Designing a minibinder against CheW

How does a small protein hold on to a surface where oily side chains sit among charged ones? The site considered here, on the chemotaxis protein CheW from Bacillaceae, is built largely from strands and loops and mixes isoleucine and valine with arginine, glutamate and polar amides. A binder has to cover the hydrophobic parts while making up for the water it strips from the polar ones.

The target sequence: MSTNSRMIIFKIANEEYAIDINQVQSIERMQPVTAMPNTSAALIGVTNIRGKVMPLFDLRIILSALPKENNDDTRIILVEFQGKSMGIVVDEANEVLEISHDNIQKPSFTVESDTFIKGVATLEKRLLILIDIEKLITNENVKGDMEHLQSFINEELPSN

The starting binder, 63 residues long: SLYDFFEEYQDKVDNADEDEVEEIFEEFEEELKEKFGLSIEDLKKYGMRVYYNPKKKKIIFIL

Folding the sequences together gives this model.
């Protein structure tokens, strides 16, 4: 008996990616950002979404190392991990698909440098790169930025 | 507007206990129909989606 996962499909440049919908709180349009200097290039700053201040990371930089301009298609994927919320900026995020686990392939050999890639799904001639948000968040540079921002949020901004 | 309507319900869900979520989703469906004449499926035309997971007691709004 096959099982299906409901995935949010997002784009960065011309590549399609997928994240399990159960890891997502919502998909939001871009919000005003308060920049923070002296962080990694991927950390855009903090944003306020419905009264909650959270860090905002640009996944476009994390995956491609290229600066990207925002436009009307730009979206924030809100995720929660271990009780902490964060926003992840992508170029588009407006499709949801049911993906059978039978269509998900892991590489024949696992490359340790690709710790946040869960696998690849092929669907009607589309190639979707499955992202493990938990492993992406625990990357050393991202983790350090999150800890720094959490201290700032707890001490400098009102908590809810 | 439809965006403001979504945001209102996102606030309701943010402040809700798990046992209130199903009722909030039913209210969302009713008001969407009454105020906008739309069903959940119609939201795709506006680039929006909403998903209710009754097992996890979660509503996921996609703008």
């Amino acid at each position: 008996m096959s099982t299906n996962s409901r995935m949010i499909i997002f784009k960065i440049a011309n590549e399609e990616y997928a994240i399990d919908i159960n890891q997502v709180q919502s998909i939001e349009r871009m919000q005003p950002v308060t920049a923070m200097p002296n962080t990694s290039a991927a950390l855009i700053g903090v944003t306020n979404i419905r009264g909650k201040v959270m860090p905002l990371f640009d996944l476009r930089i994390i995956l491609s190392a290229l600066p990207k301009e925002n436009n009307d298609d730009t979206r924030i994927i809100l995720v929660e991990f271990q009780g902490k919320s964060m926003g992840i900026v992508v170029d588009e995020a407006n499709e949801v698909l049911e993906i059978s686990h039978d269509n998900i392939q892991k590489p024949s050999f696992t490359v340790e440098s690709d710790t946040f890639i869960k696998g690849v799904a092929t669907l009607e001639k589309r190639l979707l790169i499955l992202i493990d948000i938990e492993k992406l968040i625990t990357n050393e540079n991202v983790k350090g930025d999150m800890e720094h921002l959490q201290s700032f949020i707890n001490e400098e901004l009102p908590s809810n | 507007s439809l965006y403001d309507f979504f945001e209102e319900y996102q606030d309701k869900v943010d402040n809700a206990d798990e046992d209130e979520v199903e009722e909030i989703f039913e209210e969302f469906e009713e008001e969407l129909k009454e105020k906008f004449g739309l069903s959940i499926e119609d939201l795709k035309k506006y680039g929006m989606r909403v998903y209710y997971n009754p097992k996890k007691k979660k509503i996921i709004f996609i703008l």

The binder meets the target mainly through its first helix and two strands, with the backbone of binder F61 and L63 hydrogen bonded to that of target I27. Each variant is made from the baseline, the best design up to that point, and compared with it. All structures and effects described here are model predictions, untested by experiment.

1. Q10Y changes a glutamine in the binder's first helix that hydrogen bonds to target E28 and R50 and rests against R50. The predicted consequence is that binding worsens. The tyrosine still lies against R50 but makes neither hydrogen bond. Binder E7 gains a salt bridge to R50 as D14 loses its own, and binder Y3 and I62 come away from target R29 and I8. The bulky ring may be unsettling its surroundings.

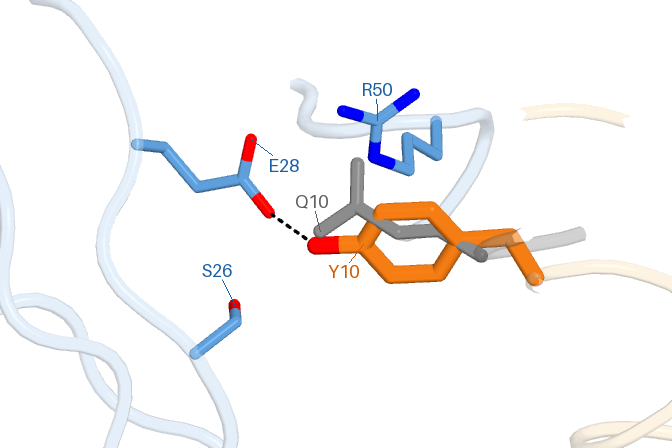
Q10Y near target S26, E28 and R50, with the old side chain in gray, the new one in orange and target residues in blue. These views use one predicted model apiece and draw its polar contacts as dashes; only those that persist from model to model count as bonds in the text.

2. Q10G removes that same side chain, the partner of target E28 and R50, altogether. With it included, the binder is predicted to outbind the baseline, and the mutation is carried forward. Glycine hardly reaches R50. Elsewhere, binder R49 gains a hydrogen bond to the backbone of target N94, while the backbone of binder L63 loses one to target R75. The glutamine's bonds are evidently dispensable, and leaving room here may let the helix settle more comfortably.

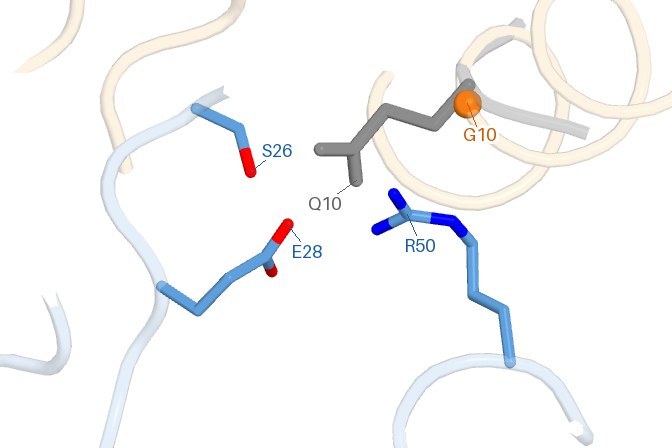
Q10G beside target S26, E28 and R50.

3. Y3W enlarges the aromatic residue that the binder's first helix lays against target R29. Introducing it lowers the predicted affinity. Tryptophan keeps that contact and binder L63 regains its bond to target R75, but binder Y51 and I62 lose touch with target V96 and I8. A larger ring may shift the binder enough to loosen hydrophobic packing farther away.

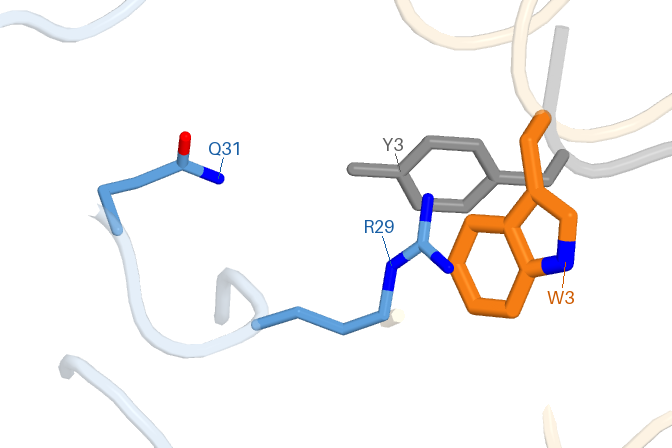
Y3W with target R29 and Q31.

4. Y51F+F61I alters both binder strands. Y51 sits against target R6, I21 and V96, and F61 pairs with the backbone of target I27. Once the pair is introduced, the design becomes a weaker binder in the model. The new residues keep those contacts, and the bond from binder L63 to target R75 returns. The contacts do not explain the decline, and this variant cannot separate the two mutations.

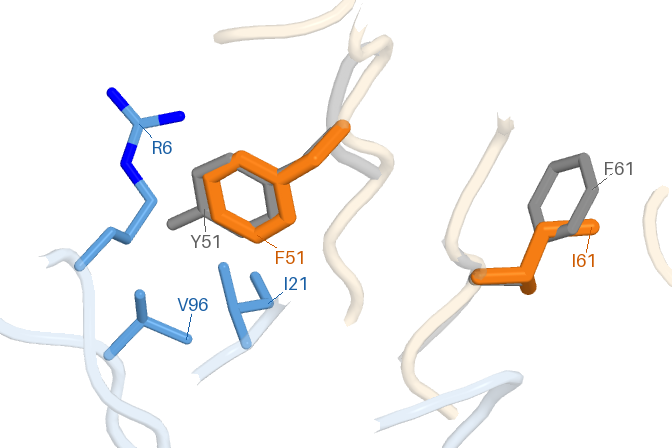
Y51F+F61I, shown with target R6, I21 and V96.

5. K58L replaces a lysine on the binder's second strand that hydrogen bonds to the backbone of target N22 and V24. Predicted binding worsens sharply, and the model can no longer place the binder with confidence. Lysine carries a charged hydrogen bond donor on a long arm, well suited to exposed backbone carbonyls. Leucine has nothing to offer those oxygens, which probably accounts for the loss.

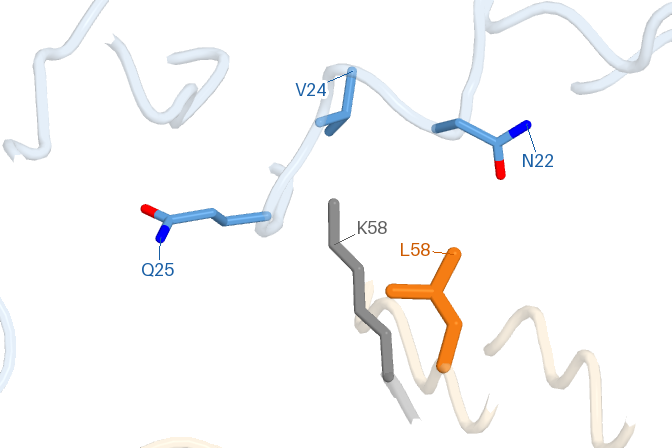
K58L next to target N22, V24 and Q25.

6. K56Y+I62L changes a binder loop residue that leans on target N22 and a strand residue that nestles against target I8 and I27. With both included, the binder is expected to fall far short of the baseline. No reliable bound arrangement emerges. Tyrosine may fit the loop poorly, or leucine may lack the shape and strand preference of isoleucine, but either mutation could be responsible.

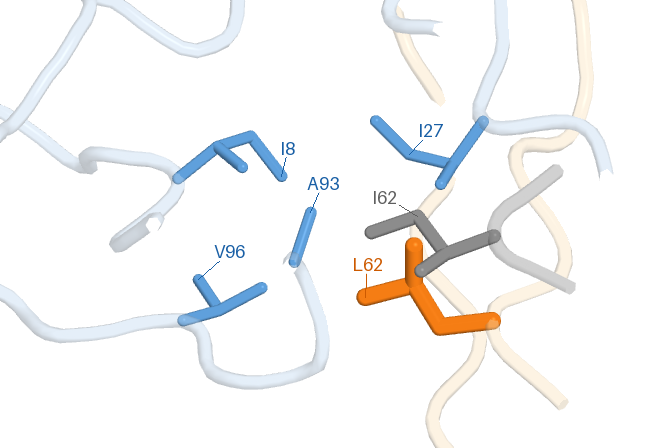
I62L among target I8, I27, A93 and V96.

7. F61H+L63F substitutes both binder residues that pair with the backbone of target I27. Introducing them greatly lowers the predicted affinity and leaves the binder's position uncertain. Histidine and phenylalanine can make the same backbone bonds in principle, so the trouble presumably lies in how their side chains fit or support the strand. Neither can be singled out.

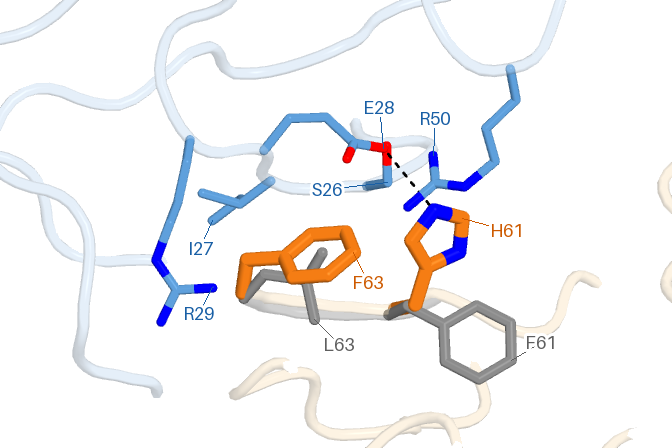
F61H+L63F alongside target S26, I27, E28, R29 and R50.

8. L63Q makes the binder's last residue polar, where leucine holds target I27 through its backbone. The result is predicted to be neither a tighter nor a weaker binder, so the baseline stands. Glutamine keeps the pairing, hydrogen bonds to target E28 and restores the backbone bond to target R75. At a chain end, such bonds may do little more than replace those made with water.

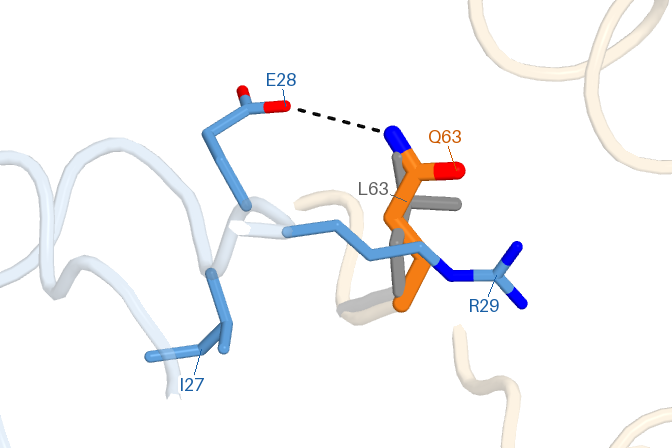
L63Q with target I27, E28 and R29.

9. E7N+D11K removes two acids from the binder's first helix. E7 forms a salt bridge with target R50 but also sits near the like charge of target E28, while D11 only grazes R50. Predicted binding improves, and both mutations join the baseline. N7 has little contact with either target residue, and K11 lies against R50. Binder Y3 gains a hydrogen bond to target Q31 and binder L63 settles against target E28, though binder I62 leaves target I8. Relief of the repulsion with E28 is a plausible reason, but the two mutations share the credit.

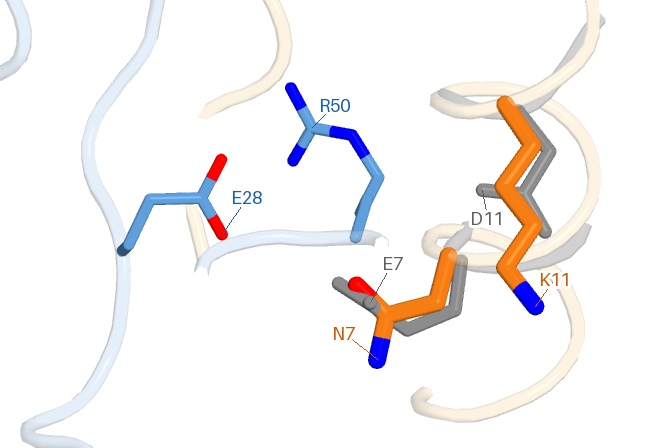
E7N+D11K facing target E28 and R50.

10. N7Q+R49Q puts glutamine at two binder positions that now make only glancing contact: N7 with target E28 and R50, and R49, on the first strand, with target N94, E95 and V96. With this pair, the binder is predicted to outbind the baseline, and both are kept. Q7 hydrogen bonds to E28 and R50 and rests against R50, while Q49 bonds to the backbone of N94. Binder L63 gives up contacts with target E28 and R29. Glutamine's extra reach over asparagine probably lets a neutral amide serve both the acid and the base, although Q49 may contribute too.

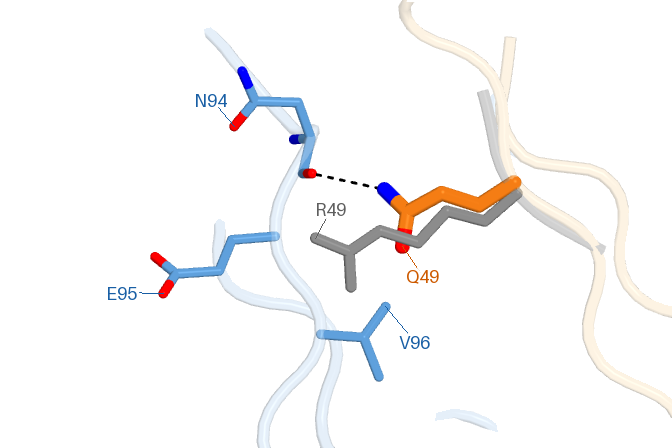
R49Q near target N94, E95 and V96.

11. K56R exchanges one basic side chain for another in the binder loop that touches target N22. Introducing it leaves the predicted affinity about where it was, and it is not adopted. Arginine leans on N22 as lysine does, suggesting that either long, flexible side chain can supply this contact.

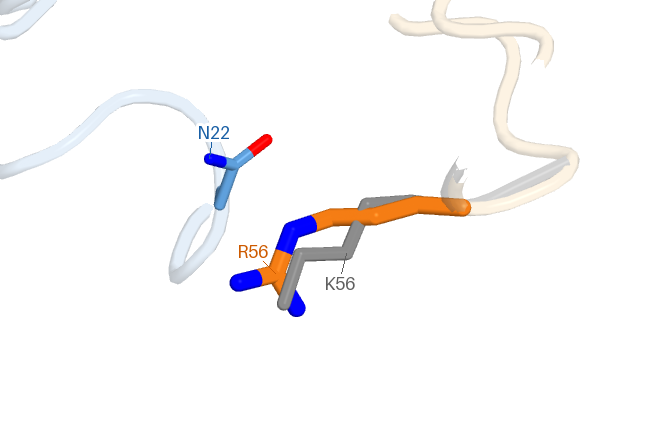
K56R beside target N22.

12. D14Q+L63I neutralizes the binder aspartate that forms a salt bridge with target R50 and changes the terminal leucine, whose backbone bonds to target I27 and R75. The design becomes a weaker binder in the model. Q14 hydrogen bonds to the side chain and backbone of R50 and touches target K52. I63 keeps its backbone bonds and adds contact with target R29, but binder Y3 loses its bond to target Q31. The new contacts may not make up for the salt bridge, though L63I could also be at fault.

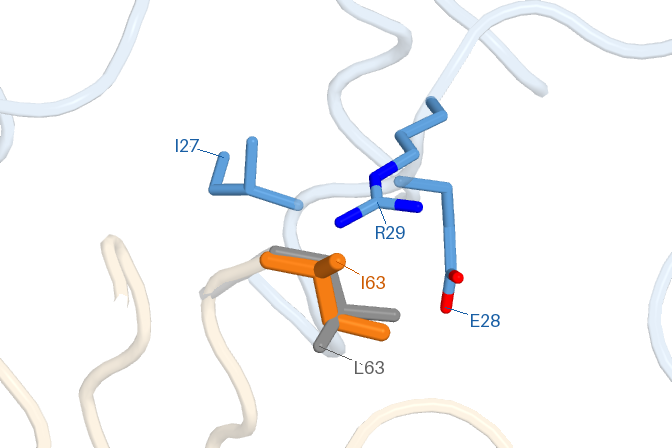
L63I with target I27, E28 and R29.

13. F61I, this time alone, replaces the binder phenylalanine paired with the backbone of target I27. Predicted binding worsens. The pairing survives and the backbone of binder D14 gains a hydrogen bond to target K52, but binder Q7 loses its bond to target R50. The ring may help hold the binder's helix in position relative to its strand. This mutation could also account for the decline in variant 4.

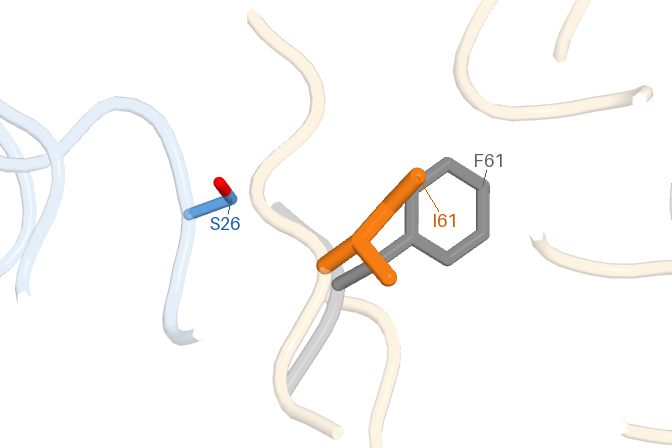
F61I near target S26.

14. D14T+Y46Q changes the binder's salt bridge partner for target R50, along with a tyrosine in its third helix that has no consistent contact with the target. With both included, the binder is expected to underperform the baseline by a wide margin. T14 touches target K52 instead, binder Q7 loses its bond and packing with R50, and Q46 makes no lasting contact. This again suggests that the aspartate helps hold R50 in place, but losing Y46 might also disturb the binder's own fold.

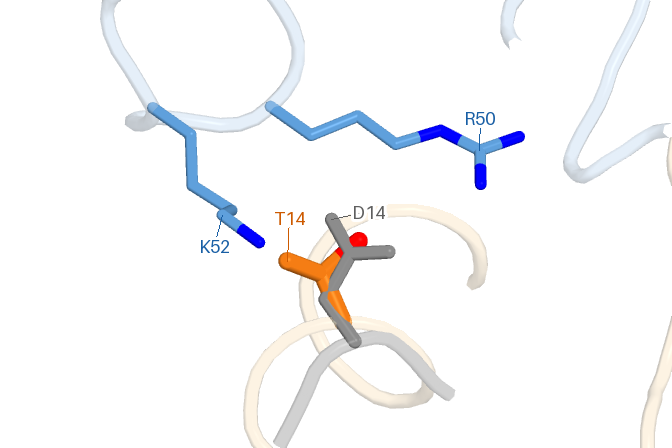
D14T with target R50 and K52.

15. K56R+K58R swaps the binder lysines that respectively lean on target N22 and bond to the backbone of target N22 and V24. Introducing both keeps the predicted affinity much the same, and the baseline stays. The arginines reproduce those contacts. Set beside K58L, this suggests that position 58 needs a long, positively charged donor, with either basic residue able to serve.

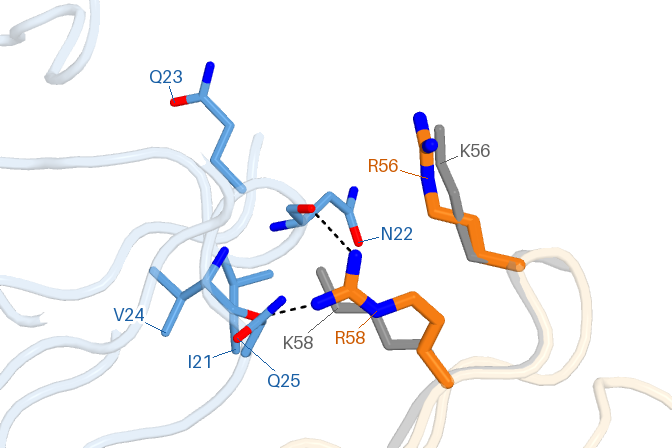
K56R+K58R along target I21, N22, Q23, V24 and Q25.

16. I62P puts proline in the binder's second strand, where isoleucine lies against target I27. The design is predicted to become a far weaker binder, with no dependable placement on the target. Proline lacks a backbone NH and restricts the chain's geometry, so it probably distorts the strand right between the residues that pair with I27.

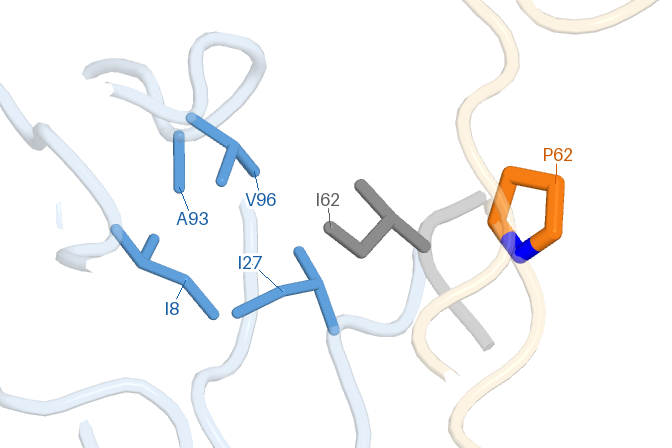
I62P, with the variant laid onto the earlier design's pose, among target I8, I27, A93 and V96.

17. K55E+K56R reverses the charge of a binder loop residue with no regular target contact and again changes its neighbor, which touches target N22. Predicted binding holds, and neither mutation is carried forward. E55 does not engage the target, and R56 keeps the N22 contact. Since K56R alone is also neutral, the charge at position 55 seems to matter little.

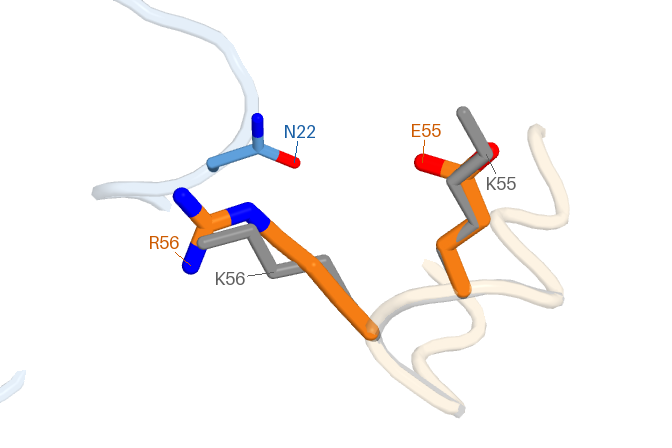
K55E+K56R near target N22.

18. I60V shortens a residue on the binder's second strand that rests on target I21. With it, the binder is expected to track the baseline closely, so isoleucine stays. Valine still reaches I21, although binder Y51 loses contact with target V96 and binder N53 loses its hydrogen bond to target N22. A smaller branched hydrophobic side chain appears to be enough.

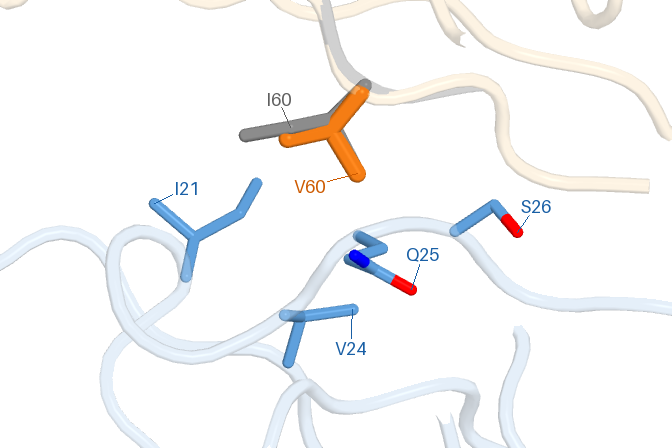
I60V with target I21, V24, Q25 and S26.

19. Y51I removes the ring that the binder's first strand spreads across target R6, I21 and V96. Introducing it leaves the predicted affinity essentially unchanged, and tyrosine is retained. Isoleucine touches only I21, and binder N53 loses its bond to target N22. Covering I21 may be the useful part of this position's job.

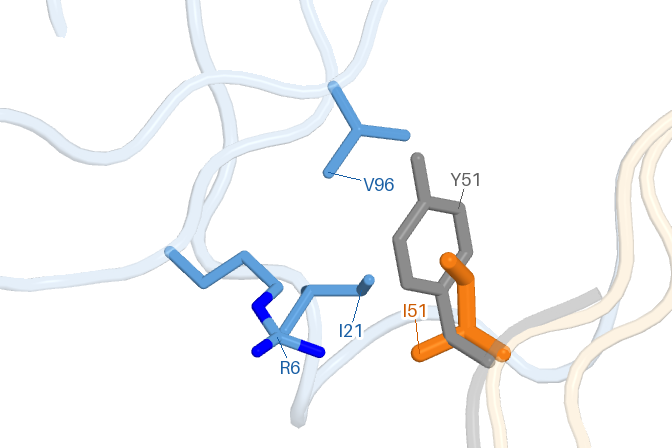
Y51I beside target R6, I21 and V96.

The best design overall is variant 10, which differs from the start by E7Q+Q10G+D11K+R49Q. It is predicted to bind far better than the starting binder, and its interface is modelled with confidence.

The final sequence: SLYDFFQEYGKKVDNADEDEVEEIFEEFEEELKEKFGLSIEDLKKYGMQVYYNPKKKKIIFIL

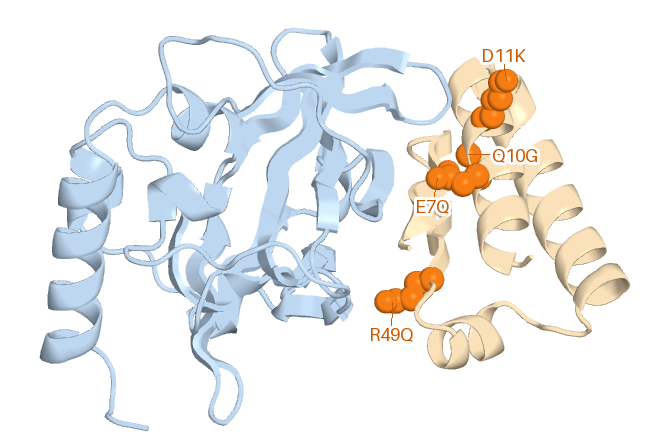
The whole final complex, with the target in pale blue, the binder in pale orange and the side chains that differ from the start as orange spheres.

What does CheW want from a binder? The predictions favor an intact strand paired with the backbone of target I27, with phenylalanine at binder position 61 and isoleucine at 62. Position 63 works through its backbone and accepts leucine or glutamine. Binder position 58 needs lysine or arginine to reach the backbone of target N22 and V24. Target I21 is covered by hydrophobic side chains at binder positions 51 and 60, which can be somewhat smaller, and either basic residue serves at 56.

Opposite target E28 and R50, the predictions favor a neutral glutamine at binder position 7, glycine at 10 and aspartate at 14, with tyrosine at 3 reaching target R29 and Q31. K11 and Q49 belong to the best combination, but they, like the changes at 7 and 14, were only tried alongside other mutations. The clearest things to avoid are proline in the pairing strand and leucine at 58, followed by isoleucine at 61, tyrosine at 10 and tryptophan at 3.